The target is a lysozyme inhibitor LprI-like N-terminal domain-containing protein from Candidatus Accumulibacter, possibly just one domain of it: MIGINGNALAPMVALIAICWLGIQENAWAANQDCTQAVSSAEMLTCANQRYEAADAELNRIYQQLASQLPQQRRGQLKAAQKAWIVFRDQNAAFVAGAAEGGTQYPILQVSELAEMTEQRTQQLQAHIQ

The starting binder is an antibody Fv: VH: QVQLKESGPGLVAPSQSLSITCTVSGLSISSSYMNWVRQPPGKGLEWLGMIRTDGSTSYNSTLKSRLSISKDNSKSQIFLKMNSLQTIDDARYYCVRTGFLSSSFTYWGQGTLVTVSA VL: QAVVTQESALTTSPGETVTLTCRSSTGAVTADDFFNWVQEKPDHLFTGLIGADSNRMPGVPARFSGSLIGDKAALTITGAQTEDEAIYFCALNGYNYAVFGGGTKLTVL

Co-folded model of the target and the binder:
Amino acid sequence: MIGINGNALAPMVALIAICWLGIQENAWAANQDCTQAVSSAEMLTCANQRYEAADAELNRIYQQLASQLPQQRRGQLKAAQKAWIVFRDQNAAFVAGAAEGGTQYPILQVSELAEMTEQRTQQLQAHIQ
Amino acid sequence: QVQLKESGPGLVAPSQSLSITCTVSGLSISSSYMNWVRQPPGKGLEWLGMIRTDGSTSYNSTLKSRLSISKDNSKSQIFLKMNSLQTIDDARYYCVRTGFLSSSFTYWGQGTLVTVSA
Amino acid sequence: QAVVTQESALTTSPGETVTLTCRSSTGAVTADDFFNWVQEKPDHLFTGLIGADSNRMPGVPARFSGSLIGDKAALTITGAQTEDEAIYFCALNGYNYAVFGGGTKLTVL
């Protein structure tokens, strides 16, 4: 499971926005190969998988950070996160609005949710000891 | 289109075990948080437990000794096992998808009715 | 373990604003948990309305809003409709638990 990362990264950056290129799980026969997704249905499936994985990871990191903080700082963290959720949803809708009424709308929306969620995880990770 | 469908035995003898399967289509359970919730006839909702993306579980503390939740990602199925059923366990059992940071019960199954025959 | 408390029943009229409340016995909302609101209509039809205290779920009418008021969660229906007659559950969700309230029966006359 090799060779894709170096020389195909520009196309994979576009596909990575749809699906994380983590270590491949051995259930590929049942899962969509997200490096080869070309139909709208395949792209949406991959975007959904990416978003749900990003959400689960952010959840894990959020809990880890919260566990290190005293009560006042946990309150500040929660307030920031609630504001971020509102921004995330509105921004994803704005981005997807370029494709309103088409099959690309949900793909753009979920891909933006995934990207923002991955970025939020990185922001929070910076505060973990 | 996301669909969650519960399939259970309908009728269970007292003191026996309950096994319910939730079959999911339209989303990947390998990257979803999945929950079991029940509603006894004429009563409210009771959360039973959850299974996370990594297979870790959490259970309602009052029922934990009787519950086991597992999944099979390749079959897109979530399983509930509950031991030592009594008539107080009569309920409609639901599988429900959540995401923790969005903190919402986003998709509900139609539920499956379980009756413990005395 | 937390107990989540809701009004048992409320009555409103079409066009009115009604607020349902929800309180956890463990007190103020922590960083680790969020209130959720779920609607039950006849034939066991459950719909998520509000997550993360105040996030409206996709497809939920704008007349539904969630908020925190002091130590309570609130679901406000601004301009209630007859189809809003339902049972409304709140839940307190954490990373490793969820607790439902007893549900509020909303009657719209």
């Amino acid at each position: 499971m090799i060779g894709i990362n170096g020389n195909a990264l520009a196309p994979m950056v576009a596909l990575i926005a749809i699906c994380w290129l983590g270590i491949q799980e051995n259930a590929w026969a049942a899962n969509q190969d997200c490096t080869q997704a070309v139909s709208s249905a395949e792209m949406l499936t991959c975007a959904n998988q990416r978003y749900e994985a990003a959400d689960a990871e952010l959840n894990r990191i959020y809990q880890q950070l919260a566990s290190q903080l005293p009560q006042q700082r946990r309150g500040q963290l929660k307030a920031a996160q609630k504001a971020w959720i509102v921004f995330r949803d509105q921004n994803a809708a704005f981005v997807a609005g370029a494709a309103e009424g088409g099959t690309q709308y949900p793909i753009l929306q979920v891909s933006e949710l995934a990207e923002m969620t991955e970025q939020r995880t990185q922001q929070l990770q910076a505060h973990i000891q | 289109q996301v669909q969650l469908k519960e399939s259970g035995p309908g009728l269970v003898a007292p003191s026996q075990s309950l096994s319910i399967t939730c079959t999911v289509s339209g989303l990947s359970i390998s990257s979803s948080y999945m929950n079991w919730v029940r509603q006894p006839p004429g009563k409210g909702l009771e959360w039973l437990g959850m299974i996370r993306t990594d297979g870790s579980t959490s259970y309602n503390s009052t029922l934990k000794s009787r519950l086991s939740i597992s999944k099979d990602n390749s079959k897109s199925q979530i399983f509930l096992k509950m031991n030592s059923l009594q008539t107080i366990d009569d309920a409609r059992y639901y599988c429900v998808r959540t995401g923790f940071l969005s903190s919402s019960f986003t998709y509900w199954g139609q539920g499956t009715l379980v009756t413990v025959s005395a | 373990q937390a107990v989540v408390t809701q009004e048992s029943a409320l009555t409103t009229s079409p066009g009115e604003t009604v607020t349902l409340t929800c309180r956890s016995s463990t007190g103020a909302v922590t960083a680790d948990d969020f209130f959720n609101w779920v609607q039950e209509k006849p034939d066991h039809l459950f719909t998520g309305l509000i997550g993360a205290d105040s996030n409206r779920m996709p497809g939920v009418p704008a007349r539904f809003s969630g908020s925190l008021i002091g130590d309570k969660a609130a679901l406000t229906i601004t301009g209630a409709q007859t189809e809003d007659e339902a049972i409304y559950f709140c839940a307190l969700n954490g990373y490793n638990y969820a607790v439902f309230g007893g549900g509020t029966k909303l009657t719209v006359l």

The site is helical. The heavy chain meets target E52, A56, N59 and Y62, while the light chain reaches Y62, Q63, R74, K78 and K82. Numbering is sequential along each chain, with no antibody scheme. All structures and binding effects here are model predictions, not experimental findings.

## Round 1

Heavy-chain L101S + light-chain F34Y changes a leucine resting on target Y62 and a ring lying against target K78 and K82. Incorporating the pair is predicted to reduce affinity. No reliable pose emerges, though serine plausibly offers Y62 too little nonpolar surface.

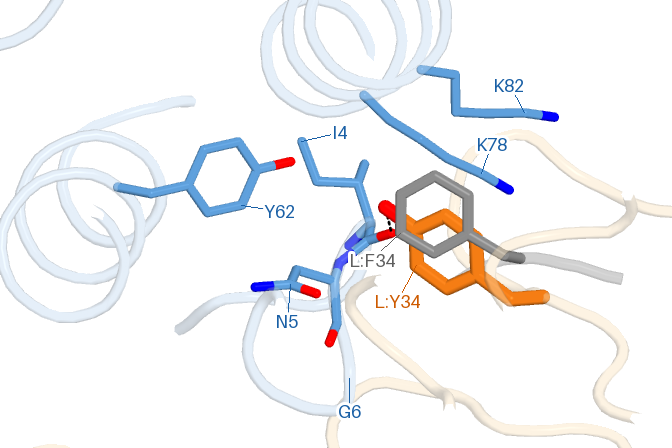
Light-chain F34Y near target Y62, K78 and K82, with the old side chain gray, the new one orange and target residues blue. Here and below, any dashes link polar atoms that lie close in one sampled model; the text counts only contacts that most of the models share.

## Round 2

Heavy-chain F100V + S102G replaces a ring against target N59 and a serine with no lasting contact. Following these edits, the complex shows impaired predicted binding. The pose is uncertain; a smaller side chain and a more flexible CDR-H3 could each contribute.

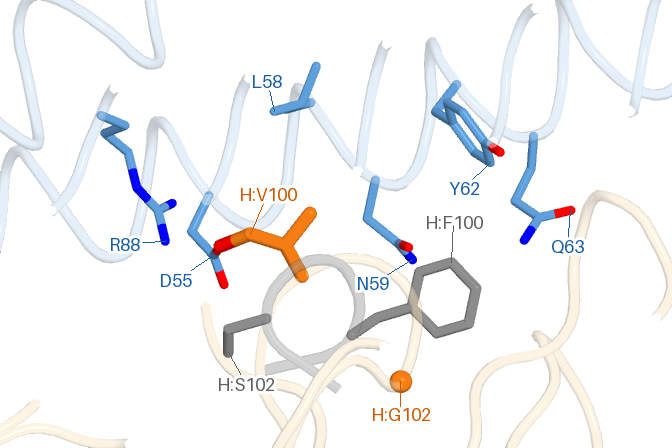
Heavy-chain F100V + S102G near target D55, N59, Y62 and R88.

## Round 3

Heavy-chain S31Y + L101I alters residues touching target E52 and Y62, respectively. If tested, the pair should come out far ahead of the baseline, as modelled, and it becomes the new baseline.

Y31 spreads across target Q49, E52 and A53. I101 contacts target N59, Y62 and Q81, and its backbone hydrogen-bonds to N59. As the pose shifts, heavy-chain Y33 bonds to the target A56 backbone, R97 pairs with target D55 and F100 reaches target Y62, while light-chain A31 loses its bond to Y62. Closer seating of the heavy chain probably explains the gain, though neither edit is isolated.

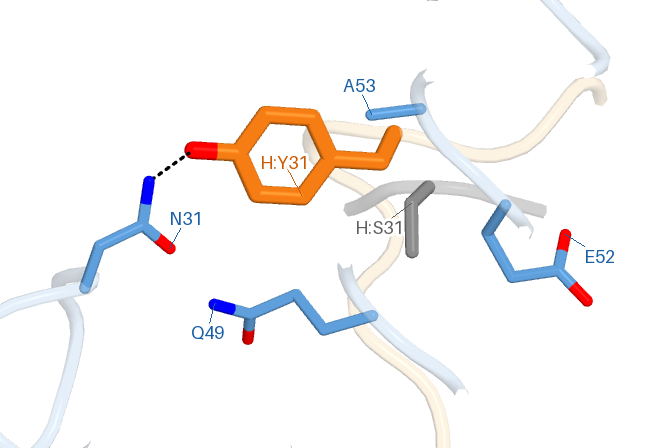
Heavy-chain S31Y near target Q49, E52 and A53.

## Round 4

Light-chain A31Y + D32F changes an alanine touching target R74 and an aspartate salt-bridged to it. Carrying both, the binder is expected to attach far less firmly. Y31 meets target Q71 and G75, F32 meets A66 and R74, and heavy-chain S102 loses its hydrogen bond to target D55. Adjacent rings may be too bulky to preserve the pose.

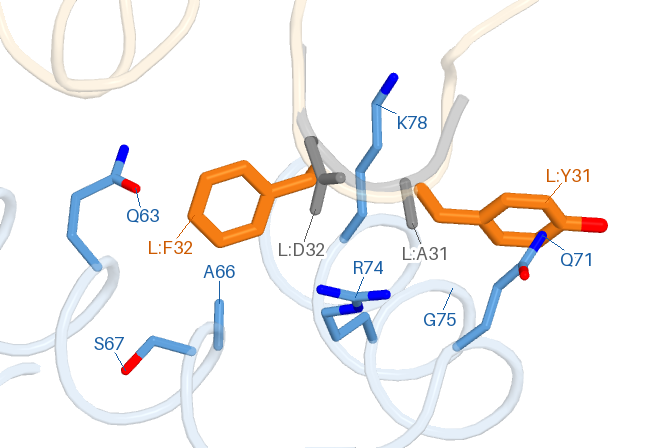
Light-chain A31Y + D32F near target A66, Q71, R74 and G75.

## Round 5

Heavy-chain L27M + Y33K replaces a leucine against target E52 and a tyrosine that covers target A56 and N59 and bonds to the A56 backbone. Engineered into the baseline, the pair greatly loosens predicted binding. No dependable pose results, but a flexible, charged lysine seems a poor substitute for that flat ring.

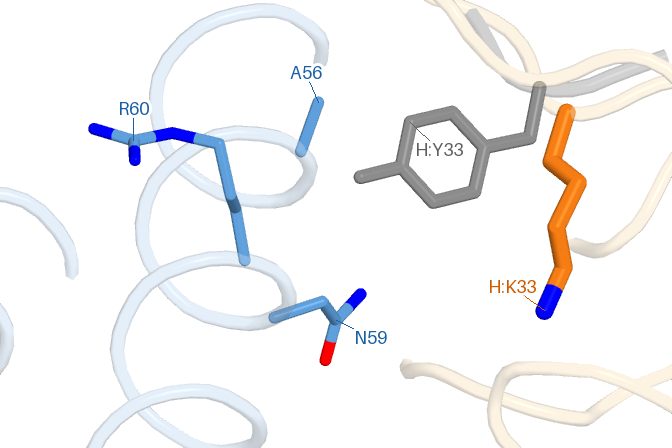
Heavy-chain Y33K near target A56, N59 and R60.

## Round 6

Heavy-chain L27T + light-chain D32N changes the leucine at target E52 and the salt-bridge partner of target R74. Incorporating them is predicted to reduce affinity. T27 hydrogen-bonds to E52, while N32 only grazes R74 and its surroundings. The shifted pose gains contacts at target Y62 and I85 but loses the bridge from heavy-chain R97 to target D55. Small polar groups may poorly replace the original interactions.

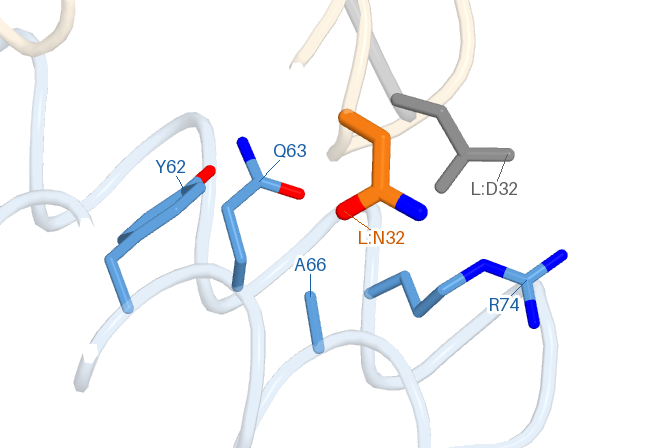
Light-chain D32N near target Y62, Q63, A66 and R74.

## Round 7

Heavy-chain L27K + light-chain A31W alters residues touching target E52 and R74, respectively. Following these edits, modelled binding is impaired. K27 forms a salt bridge with E52, and W31 lies against target Q71 and R74. However, heavy-chain S32, Y33 and R97 lose their polar links to target E52, A56 and D55, respectively. The new contacts apparently cost more than they return.

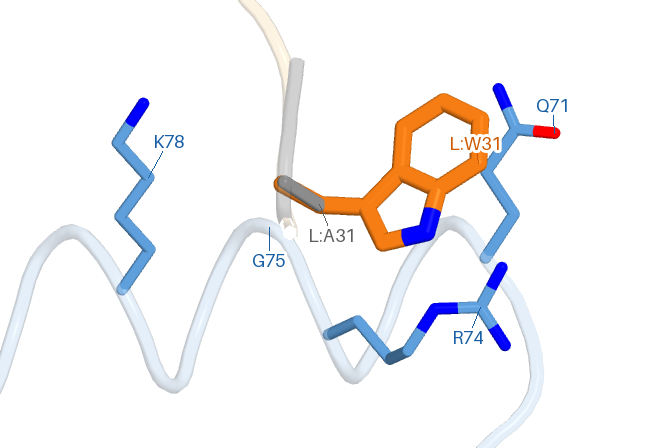
Light-chain A31W near target Q71, R74, G75 and K78.

## Round 8

Heavy-chain L27N + I101Q puts amides in place of the leucine at target E52 and the isoleucine among target N59, Y62 and Q81. If tested, this variant is expected to come out far behind the baseline. Its pose is unresolved, but the result fits round 1 in suggesting that heavy-chain position 101 prefers a hydrophobic side chain.

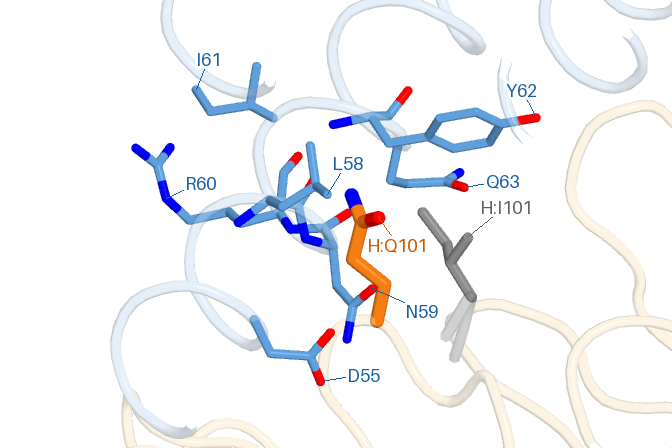
Heavy-chain I101Q, laid onto the baseline pose, near target L58, N59 and Y62.

## Round 9

Light-chain T30Q + S54Q changes a threonine whose backbone bonds to target K78 and a serine skimming target K82. Carrying them, the binder is predicted to attach less firmly. Q30 only brushes K78, and Q54 brushes K82 and V86. The pose moves, weakening the heavy chain's hold on target E52, D55 and Q81, so the cost may arise far from the edits.

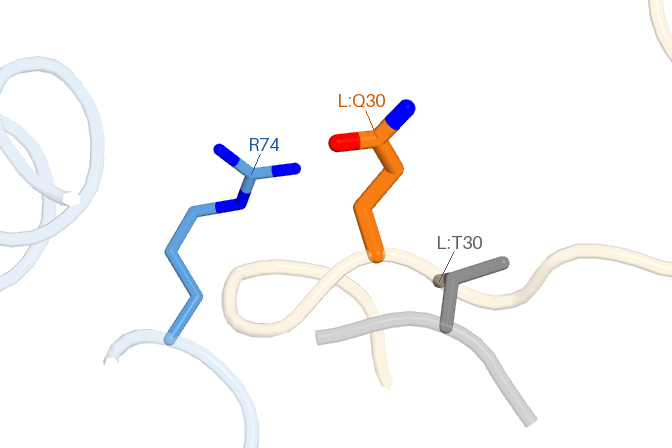
Light-chain T30Q near target R74, with the baseline binder laid onto the new pose.

## Round 10

Heavy-chain F100L + light-chain A31T replaces the ring against target N59 and Y62 and the alanine at target R74. Engineered into the baseline, these edits sharply loosen computed binding. L100 touches target D55, A56 and N59 but leaves Y62, while T31 grazes Q71 and K78. Heavy-chain S32 and R97 lose their bonds to the acidic E52 and D55 patch. Together with round 2, this suggests a ring at heavy-chain 100 helps seat the loop.

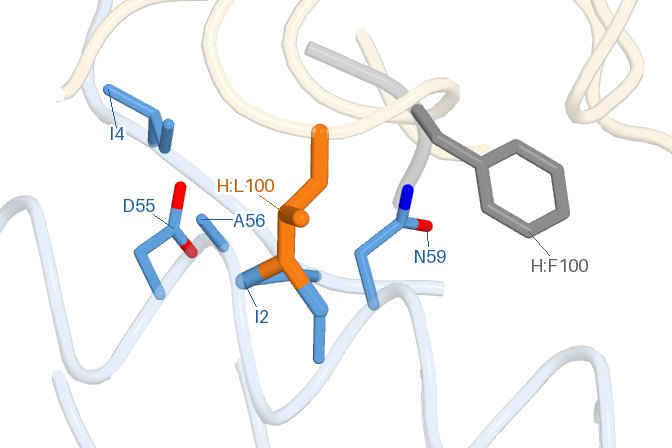
Heavy-chain F100L near target D55, A56 and N59, with the baseline binder laid onto the new pose.

## Round 11

Heavy-chain F100Y + light-chain D32F changes the ring at target N59 and Y62 and the aspartate paired with target R74. Incorporating both is predicted to boost affinity, and they join the baseline.

Y100 keeps both contacts, F32 lies against R74, and light-chain F34 reaches target Y62. Aromatic rings can pair well with arginine, which may offset the lost salt bridge. The shifted pose also gives up the heavy-chain R97 bridge to target D55 and the light-chain T30 bond to target K78, so neither appears essential. D32F also featured in round 4, casting suspicion on light-chain A31Y there.

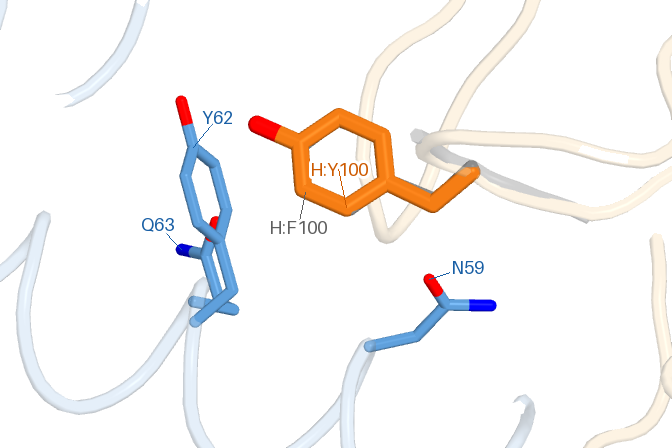
Heavy-chain F100Y near target N59, Y62 and Q63, with the previous baseline laid onto the new pose.

## Round 12

Light-chain S54Y + Y95F alters the serine skimming target K82 and the tyrosine against target N59, R60 and Q63. Following these edits, the complex shows severely impaired predicted binding. Without a trustworthy pose, added bulk at 54 and a missing hydroxyl at 95 are both possible causes.

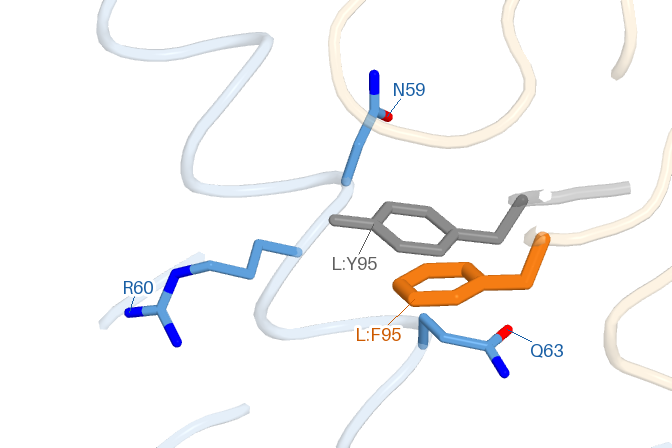
Light-chain Y95F, laid onto the baseline pose, near target N59, R60 and Q63.

## Round 13

Heavy-chain R97T + light-chain F32Y changes an arginine now only grazing target E52 and the ring on target R74. If tested, the pair should come out far behind the baseline, by prediction. Y32 retains R74, T97 makes no lasting contact, and heavy-chain L27 slips off E52. Removing a positive charge near the acidic patch may matter, though these modest contact changes hardly explain so large a drop.

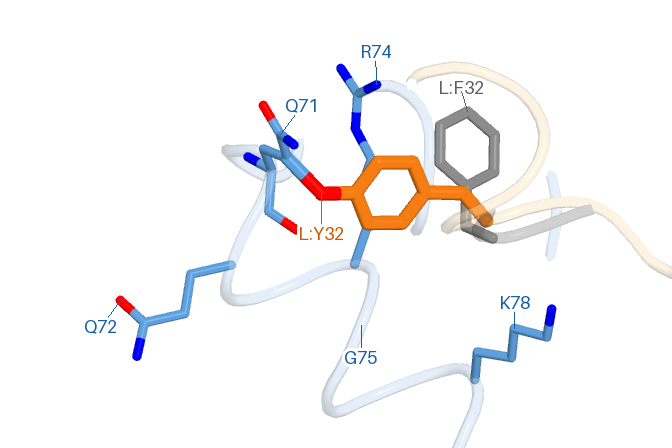
Light-chain F32Y near target Q71, R74 and K78.

## Round 14

Heavy-chain Y107F + light-chain S54R replaces a tyrosine without stable target contact and the serine near target K82. Carrying both, the binder is expected to attach much less firmly. No pose is well supported. Arginine could be repelled by K82, although glutamine and tyrosine at 54 also accompanied losses, hinting at a size limit.

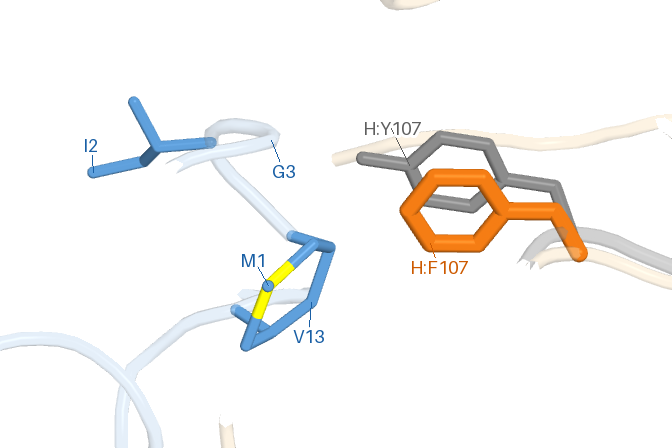
Heavy-chain Y107F, laid onto the baseline pose, near target M1, I2, G3 and V13.

## Round 15

Heavy-chain Y31V + T106N changes the tyrosine against target E52 and A53 and a threonine with no persistent contact. Engineered into the baseline, the pair tightens predicted binding and is kept. V31 holds the same contacts, N106 adds none, and the pose shifts. A large ring seems unnecessary at 31, but the edited residues' contacts do not explain the gain.

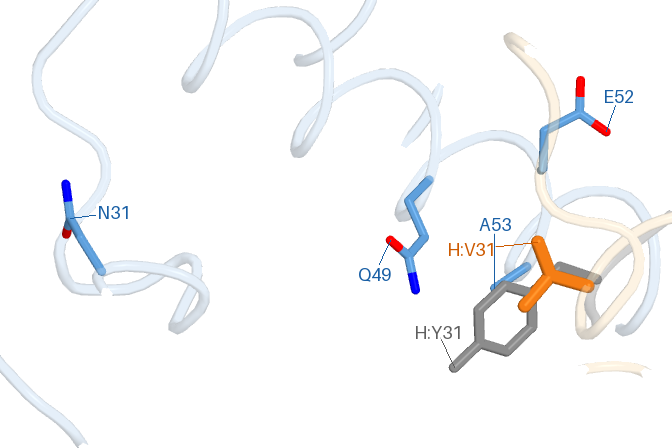
Heavy-chain Y31V near target Q49, E52 and A53.

## The resulting design

The best design carries heavy-chain S31V + F100Y + L101I + T106N and light-chain D32F. It is predicted to bind far better than the start, with a confidently modelled interface.

Its sequence is: VH: QVQLKESGPGLVAPSQSLSITCTVSGLSISVSYMNWVRQPPGKGLEWLGMIRTDGSTSYNSTLKSRLSISKDNSKSQIFLKMNSLQTIDDARYYCVRTGYISSSFNYWGQGTLVTVSA VL: QAVVTQESALTTSPGETVTLTCRSSTGAVTAFDFFNWVQEKPDHLFTGLIGADSNRMPGVPARFSGSLIGDKAALTITGAQTEDEAIYFCALNGYNYAVFGGGTKLTVL

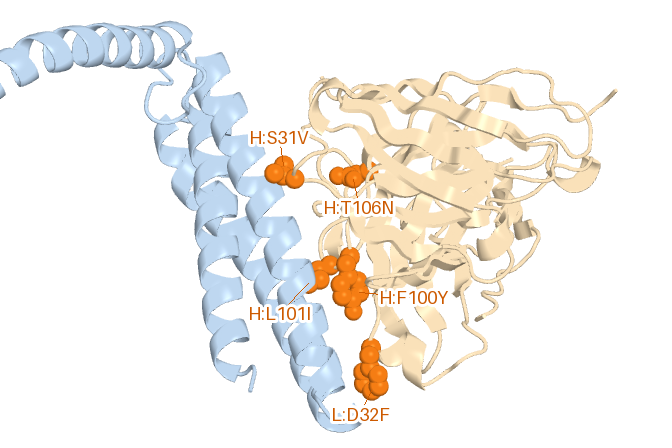
The final complex, with the target pale blue, the binder pale orange and side chains that differ from the start as orange spheres.

## What the target wants

Edits came in pairs, so individual preferences remain inferences. At target N59 and Y62, the predictions favor an aromatic ring at heavy-chain 100 beside hydrophobic isoleucine at 101. Heavy-chain Y33 covers target A56, and light-chain Y95 covers N59, R60 and Q63.

At the acidic patch, they favor heavy-chain R97 bridging target E52 and D55, with heavy-chain S32 hydrogen-bonding to E52 and S102 to D55 and R88. Leucine at heavy-chain 27 and valine at 31 supply nonpolar contact alongside.

On the basic side, they favor light-chain F32 against target R74, with light-chain F34 and acidic D53 engaging target K78 and K82.

They disfavor polar replacements at heavy-chain 101, removing the rings at heavy-chain 33 or 100, replacing heavy-chain L27 or R97, and enlarging light-chain 31 or 54.